Mutating an antibody Fv against an archaeal HicB-like antitoxin

The target is the HicB-like antitoxin domain-containing protein of an archaeal toxin-antitoxin system: MNIEMENQLSCNVSIITEKIDDKLVYLARCEELGISDFGDTIEEALKHLKTSLNLLIKYDSSKAEPLKKMQPLFTTRLFL

The starting Fv, with its heavy (HC) and light (LC) chains each numbered sequentially, is: VH: QVQLRESGPGLVKPSQTLSLTCTVSGDSNRGSFRHLNWIRQRPGRGLEWIGYIINNGTTIYNPSLRSRIAISLETAKNQLSLRLSSVSAADTAIYYCARDRKKRHHPFLIRFADFWGQGTLVTVSS VL: DIQMTQSPSSLSASVGDRVTITCRASHNVLFGLNWYQQKPGKAPKLLIYAADTLQSGVPSRFSGSGSRTDFTLTISSLQPEDFAAYYCQQGLTDPTTFGQGTRLEIK

The predicted pose of the binder on its target:
């Protein structure tokens, strides 16, 4: 019996780029919860999203339930 | 200043596809992300978000309607379109297009609709 | 989906009154709560976003407060042009959802 794997939280993240006032920004969206955040880099956008998700779960632990998958799935857009 | 104007047929028969357009003028992308939305107001049911699209073609739909929705944007004409398939009387509503903005309220990103079109009534009836 | 419940469904008040309308979310939406005014036959107009931030051009008699699940819209001194329906909306998570509305009637 392996109980440790039941506590792993993860979400699928989509990343969208947009230019605002000649500045490129990255919007990161948690697909399971429909919550987003952004940054000037992909890393910053993901950091902000992770902070937002952790705080949301702290205030409402039921939000963790959709995130209890064993294997995260990650998709992104590859630029050619 | 942003202006939005919806147009469409007004009357649609059951099982057909409802098609609407929204013309966008005077737009500025200053200060925040921009999303173009369709939102409807059904009699006695209040406001319901249908979906949004952004300039790069990415769409997000309300899961309750996702299988019947197609939203598109023709950037050369600044026209937002909505197609809703297999309509019934339950789809009778005033349909609005609206511009969303998102702003950070640290640490969270909050979405709100700061400009709305006048709305167009679509009636689904035999 | 997050359900938004407004109270009251309707109310009557006189010019000059202080009016409060409440909105409750079924789940924590933190500060992601917006308020709209809709006059008869017109589209909704944004009043307040992010719980307490007044949209540009909205009179200062309108204010918002609250967080998490409980939110209040206040009109400090009711004016005749404030006769309208009022809707709250959570803008934190998709799908964005609206309250059922509060109709404000002027006595």
């Amino acid at each position: 019996m392996n109980i440790e794997m039941e506590n792993q939280l993860s979400c699928n993240v989509s990343i969208i780029t947009e230019k605002i006032d000649d500045k490129l920004v990255y919007l990161a969206r948690c697909e399971e919860l429909g919550i987003s955040d952004f940054g000037d880099t992909i890393e910053e956008a993901l950091k902000h999203l992770k902070t937002s998700l952790n705080l949301l779960i702290k205030y409402d632990s039921s939000k963790a339930e959709p995130l209890k998958k064993m294997q995260p799935l990650f998709t992104t857009r590859l630029f050619l | 200043q942003v202006q939005l104007r919806e147009s469409g047929p007004g009357l649609v028969k059951p099982s057909q596809t409802l098609s609407l357009t929204c013309t966008v003028s005077g737009d500025s992308n200053r200060g925040s992300f921009r999303h173009l939305n369709w939102i409807r107001q059904r009699p006695g049911r209040g406001l319901e978000w249908i979906g949004y699209i952004i300039n790069n073609g990415t769409t997000i739909y309300n899961p309750s309607l996702r299988s019947r929705i197609a939203i598109s944007l023709e950037t050369a004409k600044n026209q937002l379109s909505l197609r809703l398939s297999s309509v019934s009387a339950a789809d009778t509503a005033i349909y609005y297009c609206a511009r969303d903005r998102k702003k950070r309220h640290h640490p969270f990103l909050i979405r709100f609709a700061d400009f709305w079109g006048q709305g167009t009534l679509v009636t689904v009836s035999s | 989906d997050i359900q938004m419940t407004q109270s009251p469904s309707s109310l009557s008040a006189s010019v000059g009154d202080r009016v409060t309308i409440t909105c409750r979310a079924s789940h924590n939406v933190l500060f992601g709560l917006n308020w709209y005014q809709q006059k008869p036959g017109k589209a909704p107009k944004l009043l307040i976003y992010a719980a307490d931030t007044l949209q540009s051009g909205v009179p200062s008699r309108f204010s918002g407060s609250g967080s998490r699940t409980d939110f209040t819209l206040t009109i400090s001194s009711l004016q005749p042009e404030d006769f309208a329906a009022y809707y709250c909306q959570q803008g934190l998570t998709d799908p964005t959802t609206f309250g059922q509305g509060t109709r404000l009637e002027i006595k």

All structures and binding effects here are computed estimates that only experiments could confirm.

Round 1 makes HC p.Ser32Val in CDR-H1 and HC p.Thr58Ser in CDR-H2. The starting design, our first baseline, has no reliable placement on the target, so the old residues have no known contacts. Does this variant hold onto the target as well as before?

Prediction: Yes, about as well. Neither new residue finds a lasting contact, perhaps because both are short. The baseline stays.

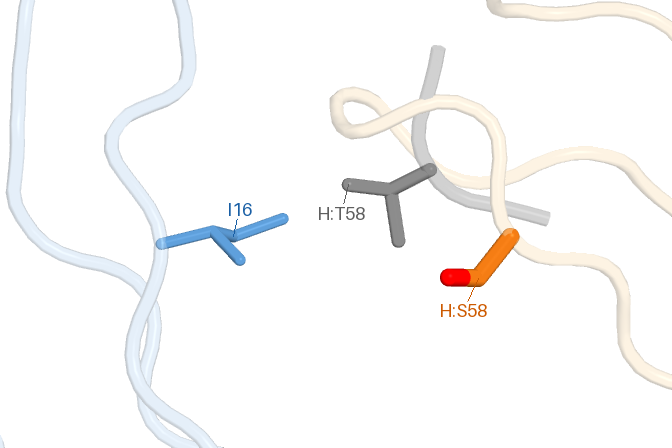
HC p.Thr58Ser near target Ile16, with the old side chain in gray, the new one in orange and target residues in blue. Only one of the repeated predictions is pictured each time, with dashes for its possible hydrogen bonds; the text goes by what most predictions agree on, which may be fewer bonds.

Round 2 makes HC p.Thr58Tyr alone, again replacing a threonine with no known partner. Would dropping this mutation mean missing a better binder?

Prediction: Yes, it binds better. HC Tyr58 rests against target Ile16 and hydrogen bonds to Glu31. Its long side chain probably reaches a surface that serine and threonine cannot. This variant becomes the baseline.

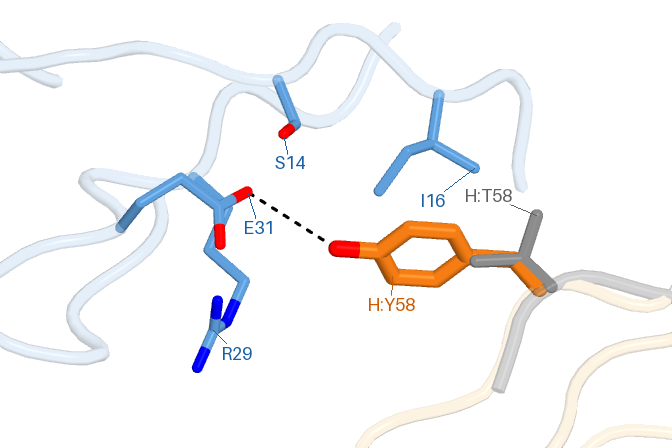
HC p.Thr58Tyr with target Ser14, Ile16, Arg29 and Glu31.

Round 3 combines HC p.Arg104Gln and HC p.Pro107Ser in CDR-H3 with LC p.Asp94Phe in CDR-L3. HC Arg104 forms a salt bridge with target Asp37, and both lies against and hydrogen bonds to Phe38 (through that residue's backbone) and His48. HC Pro107 touches target Leu55 and makes a backbone hydrogen bond to Ser52. LC Asp94 pairs with target Arg29 and has a backbone hydrogen bond to Gly34. Do these mutations make a better binder?

Prediction: No, a far worse one. The Fv no longer settles into a credible position. Removing the salt bridges is a plausible cause, though the mutations cannot be judged separately. The baseline stays.

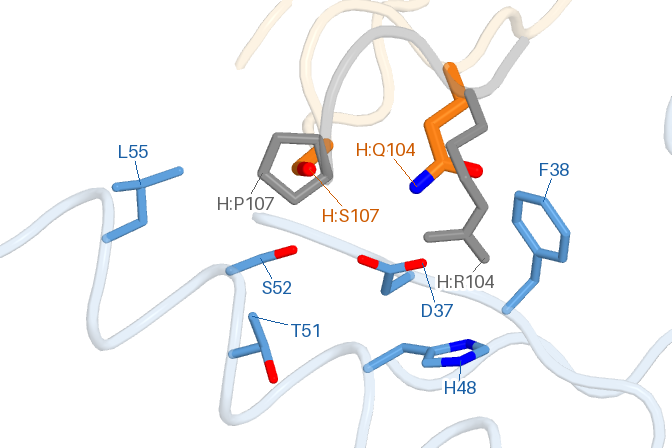
HC p.Arg104Gln and HC p.Pro107Ser with target Asp37, Phe38, His48, Ser52 and Leu55.

Round 4 pairs HC p.Ile54Tyr in CDR-H2 with HC p.Phe108Ile in CDR-H3. HC Ile54 touches target Ile16, while HC Phe108 lies against Ile35 and the helix residues Ser52, Leu55 and Leu56. Should this pair be avoided?

Prediction: No, it boosts binding. HC Tyr54 spans target Ile16 and Leu27, while HC Ile108 keeps only Ser52. In CDR-H1, HC Asn29 gains a hydrogen bond to target Glu18, and HC Phe33 now meets Tyr26 and Phe38. Fuller coverage of the target's strands may explain the gain, but neither mutation can claim it alone. Both enter the baseline.

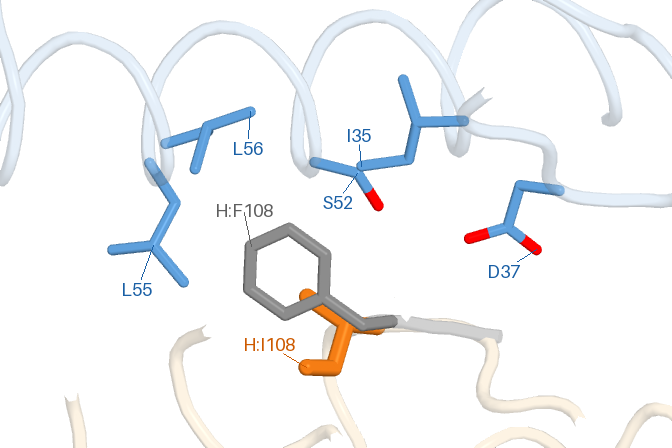
HC p.Phe108Ile with target Ile35, Ser52, Leu55 and Leu56.

Round 5 makes LC p.Asn28Asp in CDR-L1, where the asparagine hydrogen bonds to the backbone of target Tyr59. Would this tighten or loosen the grip?

Prediction: Neither, likely. LC Asp28 loses the bond and only grazes target Leu56, Tyr59 and Asp60, which suggests the bond contributes little. The baseline stays.

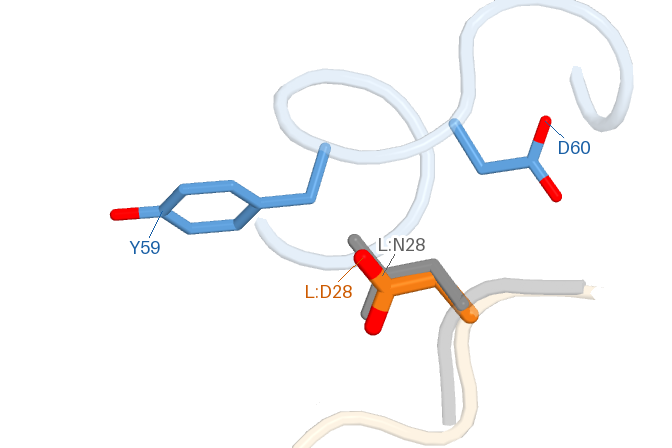
LC p.Asn28Asp with target Tyr59 and Asp60.

Round 6 combines HC p.Phe33Met (CDR-H1), HC p.Ile60Gln (CDR-H2) and LC p.His27Phe (CDR-L1). HC Phe33 covers target Glu18, Ile20, Val25, Tyr26, Leu27 and Phe38. HC Ile60 touches target Arg29, and LC His27 skims Asp60, Ser62 and Lys63. How would these mutations change the interaction?

Prediction: They would weaken it. HC Met33 retains target Glu18, Val25 and Leu27, HC Gln60 stays on Arg29, and LC Phe27 remains peripheral. New contacts form with target Arg29, but hydrogen bonds to Ser14, Glu18 and Ser36 disappear. Uncovering hydrophobic target Ile20 and Phe38 may be part of the cost, though no mutation is isolated. The baseline stays.

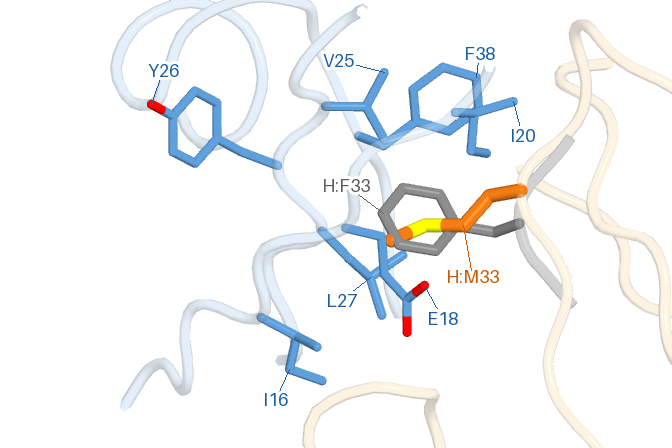
HC p.Phe33Met with target Glu18, Ile20, Val25, Tyr26, Leu27 and Phe38.

Round 7 makes HC p.Arg30His and HC p.Gly31Lys in CDR-H1, plus HC p.Leu109Tyr in CDR-H3. HC Arg30 brushes target Ile20 and Asp21, the HC Gly31 backbone hydrogen bonds to Asp21, and HC Leu109 sits on the strand residues Ser36, Asp37 and Phe38. Does the variant hold on as well as before?

Prediction: No, it holds on far less well. HC His30 has no stable partner, and HC Lys31 only grazes target Lys19. HC Tyr109 adds target Leu27, but hydrogen bonds to Glu18, Asp21, Ser36 and the Phe38 backbone are lost. Both loops may be pushed out of position. The baseline stays.

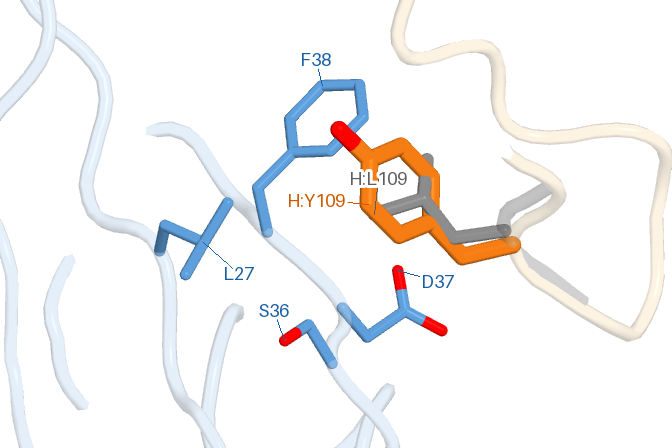
HC p.Leu109Tyr with target Leu27, Ser36, Asp37 and Phe38.

Round 8 makes LC p.Thr93Ser in CDR-L3, where the threonine lightly touches target Leu33, Gly34 and Ile35. Would leaving this mutation out mean missing a better binder?

Prediction: No, it binds about the same. LC Ser93 settles against target Ile35, and the lost methyl group apparently matters little. The baseline stays.

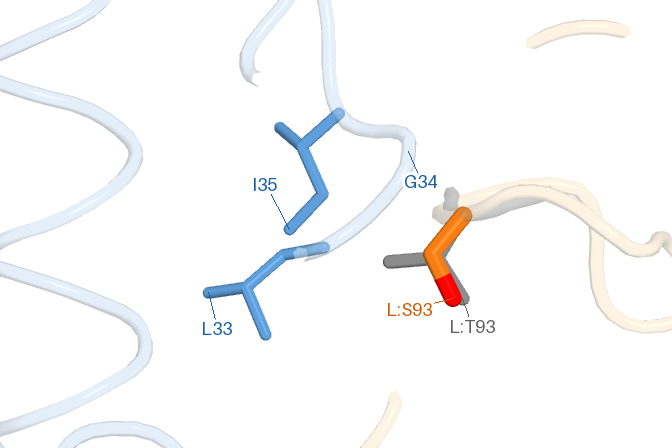
LC p.Thr93Ser with target Leu33, Gly34 and Ile35.

Round 9 makes HC p.Tyr54Arg, replacing the ring that lies across target Ile16 and Leu27. Does this make a better binder?

Prediction: No, a much worse one. HC Arg54 keeps target Leu27 and forms a salt bridge with Glu18, but leaves Ile16. Hydrogen bonds from HC Asn29 to target Glu18 and from HC Tyr58 to target Ser14 also go. An exposed salt bridge probably cannot repay the loss of hydrophobic cover that both isoleucine and tyrosine give Ile16. The baseline stays.

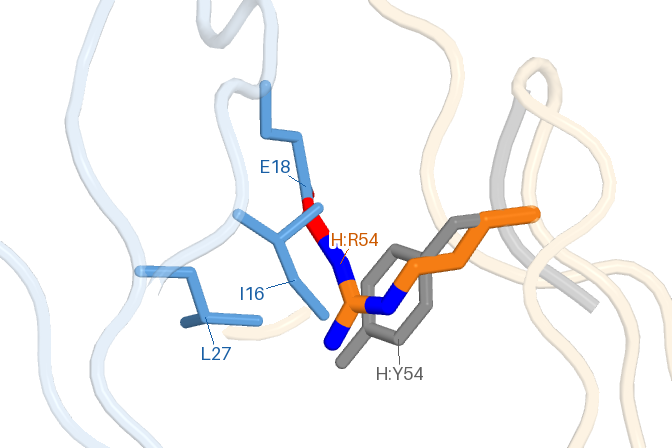
HC p.Tyr54Arg with target Ile16, Glu18 and Leu27.

Round 10 makes HC p.Arg104Leu alone. The arginine bridges to target Asp37 and hydrogen bonds to His48 and the Phe38 backbone. Should this mutation be avoided?

Prediction: Yes, binding drops sharply. HC Leu104 touches only target Phe38, and HC Lys102 loses its hydrogen bond to target Ser36. Leucine offers neither a charge nor side-chain hydrogen bond donors, both of which this site seems to need. The baseline stays.

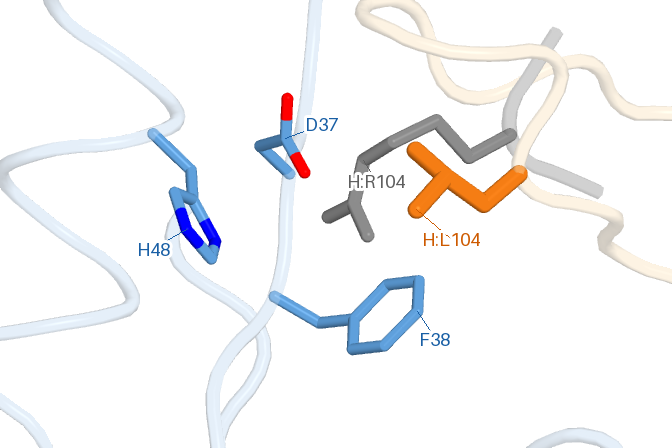
HC p.Arg104Leu with target Asp37, Phe38 and His48.

Round 11 makes HC p.Leu109Tyr by itself, replacing the leucine on target Ser36, Asp37 and Phe38. Would it tighten or loosen the grip?

Prediction: Loosen it. HC Tyr109 keeps those partners and adds target Ile20 and Leu27, yet other binder residues lose their contacts with target Ser14, Glu18 and Tyr26. The larger ring may displace neighboring loops. The decline is smaller than in round 7, suggesting that the CDR-H1 mutations added to that loss. The baseline stays.

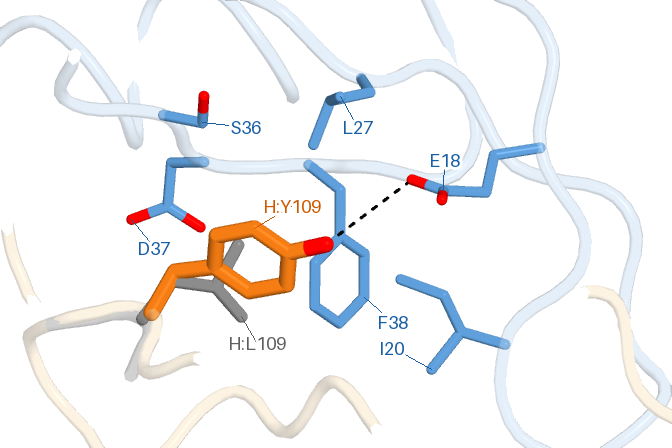
HC p.Leu109Tyr with target Ile20, Leu27, Ser36, Asp37 and Phe38.

Round 12 combines HC p.Ser32Ile (CDR-H1), HC p.Tyr52Gly (CDR-H2) and LC p.Leu30Gly (CDR-L1). HC Ser32 just reaches target Ile20, HC Tyr52 just reaches Arg29, and LC Leu30 rests on the helix residues Leu55 and Tyr59. How would the interaction change?

Prediction: It would weaken greatly. None of the new residues holds a contact, and LC Leu92 comes away from target Ile35. The glycines remove packing and may make their loops floppier, but the blame cannot be divided. The baseline stays.

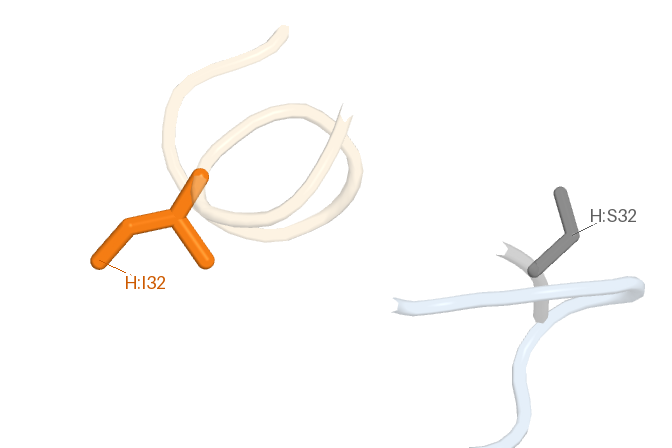
HC p.Ser32Ile, with the old binder overlaid on the new pose and no target residue near enough to draw.

Round 13 combines HC p.Tyr58Arg, HC p.Ile60Asp and LC p.Thr93Val. HC Tyr58 lies on target Ser14 and Ile16 and hydrogen bonds to Ser14 and Glu31. HC Ile60 touches target Arg29, and LC Thr93 skims Leu33, Gly34 and Ile35. Does this variant hold on as well as before?

Prediction: Yes, about as well. HC Arg58 keeps the bond to target Ser14 and forms a salt bridge with Glu31, but leaves Ile16 and approaches the like-charged Arg29. HC Asp60 pairs with that target arginine, while LC Val93 makes only slight contact. The gains and losses may cancel. The baseline stays.

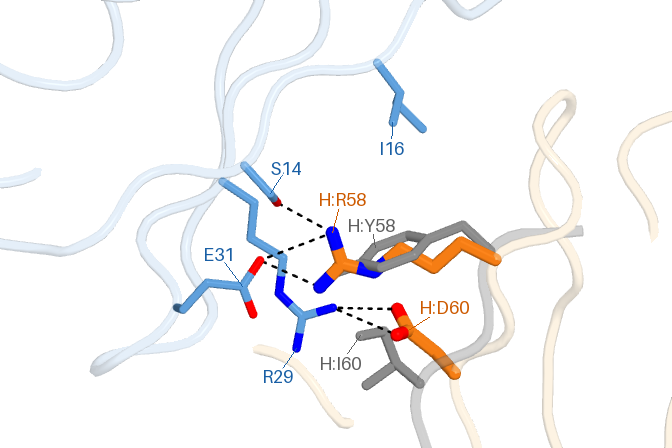
HC p.Tyr58Arg and HC p.Ile60Asp with target Ser14, Ile16, Arg29 and Glu31.

Round 14 pairs HC p.Asn29Tyr with HC p.Arg104Phe. HC Asn29 hydrogen bonds to target Glu18, and HC Arg104 engages target Asp37, Phe38 and His48. Would discarding this pair mean missing a better binder?

Prediction: No, binding declines steeply. HC Tyr29 finds no lasting partner. HC Phe104 touches the same target residues as the arginine, but without the salt bridge or hydrogen bonds. As with leucine, packing alone seems insufficient here, although the CDR-H1 mutation may also contribute. The baseline stays.

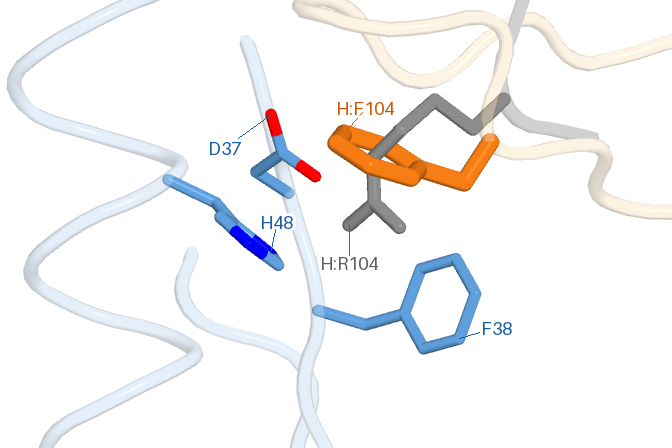
HC p.Arg104Phe with target Asp37, Phe38 and His48.

Round 15 makes HC p.Pro107Val. The proline touches target Leu55, and its backbone hydrogen bonds to Ser52. Does this make a better binder?

Prediction: No, it is about the same. HC Val107 keeps the backbone bond and trades target Leu55 for Thr51, so either compact nonpolar residue seems to suit this helix. HC Asn29 loses its bond to target Glu18, as in several weaker variants, so that loss alone probably does not explain them. The baseline stays.

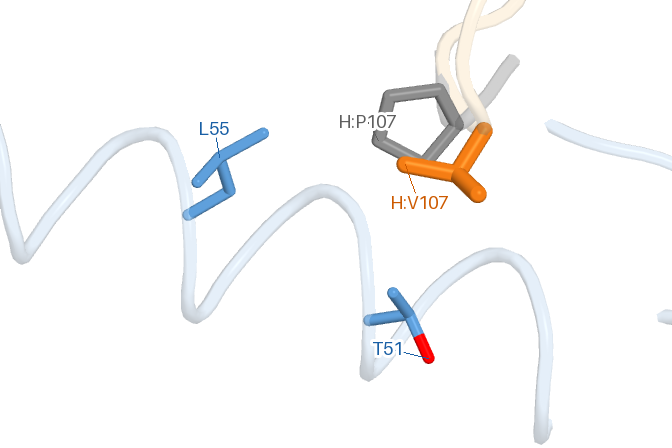
HC p.Pro107Val with target Thr51 and Leu55.

Round 16 combines HC p.Phe33Pro in CDR-H1 with HC p.Asn56Ser and HC p.Ile60Trp in CDR-H2. HC Phe33 covers target Glu18, Ile20, Val25, Tyr26, Leu27 and Phe38, HC Asn56 grazes Ile16, and HC Ile60 touches Arg29. Should this combination be avoided?

Prediction: No, it improves binding. HC Pro33 keeps target Ile20, Leu27 and Phe38, the HC Ser56 backbone hydrogen bonds to Glu18, and HC Trp60 lies against Arg29. HC Asn29 trades its bond to target Glu18 for a backbone pairing with Asp21, and HC Tyr52 gains a hydrogen bond to target Arg29. Proline may reshape CDR-H1 while still covering the hydrophobic patch, and tryptophan's broad ring suits an arginine partner, but the credit belongs to the set. It becomes the baseline.

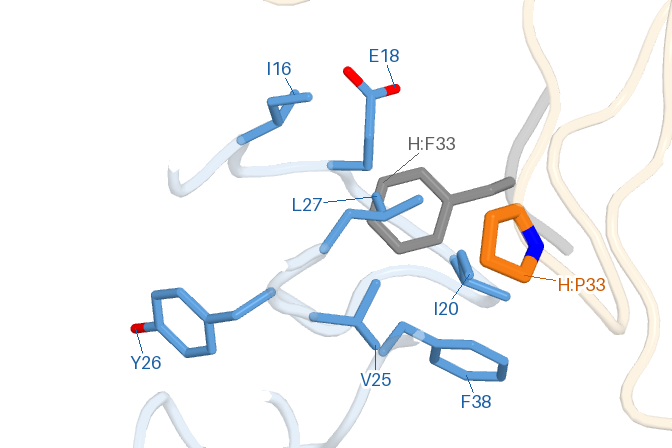
HC p.Phe33Pro with target Glu18, Ile20, Val25, Tyr26, Leu27 and Phe38.

The best design overall carries HC p.Phe33Pro, p.Ile54Tyr, p.Asn56Ser, p.Thr58Tyr, p.Ile60Trp and p.Phe108Ile, with an unchanged LC. It is predicted to bind far better than the start, with moderate confidence in the modelled interface.

Its sequence is: VH: QVQLRESGPGLVKPSQTLSLTCTVSGDSNRGSPRHLNWIRQRPGRGLEWIGYIYNSGYTWYNPSLRSRIAISLETAKNQLSLRLSSVSAADTAIYYCARDRKKRHHPILIRFADFWGQGTLVTVSS VL: DIQMTQSPSSLSASVGDRVTITCRASHNVLFGLNWYQQKPGKAPKLLIYAADTLQSGVPSRFSGSGSRTDFTLTISSLQPEDFAAYYCQQGLTDPTTFGQGTRLEIK

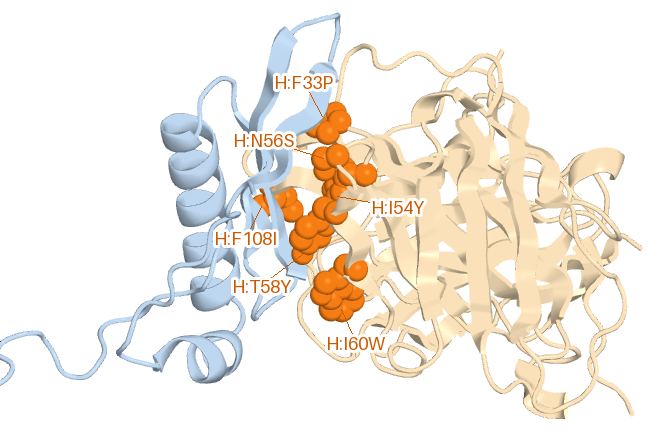
The final complex, with the target in pale blue, the binder in pale orange and side chains that differ from the start as orange spheres.

The predictions favor a binder that covers the target's hydrophobic strand residues and satisfies the polar groups beside them. The clearest preferences are arginine at HC 104 for target Asp37, Phe38 and His48, an uncharged ring at HC 54 over Ile16 and Leu27, and leucine rather than tyrosine at HC 109. HC 58 suits a long hydrogen bonding side chain that reaches target Glu31.

Other preferences rest on combined mutations or modelled contacts. These include nonpolar cover of target Ile20 and Phe38 from HC 33, backbone bonds from CDR-H1 to target Asp21, and HC Trp60 and LC Asp94 at target Arg29. HC Ile108 and LC Leu30 supply hydrophobic packing on the target helix. HC 107, LC 28 and LC 93 tolerate conservative changes.

The predictions argue against removing the charge at HC 104, putting arginine at HC 54, adding bulk at HC 109, or cutting contact residues back to glycine. An extra contact or salt bridge is not expected to help when it costs the fit around it.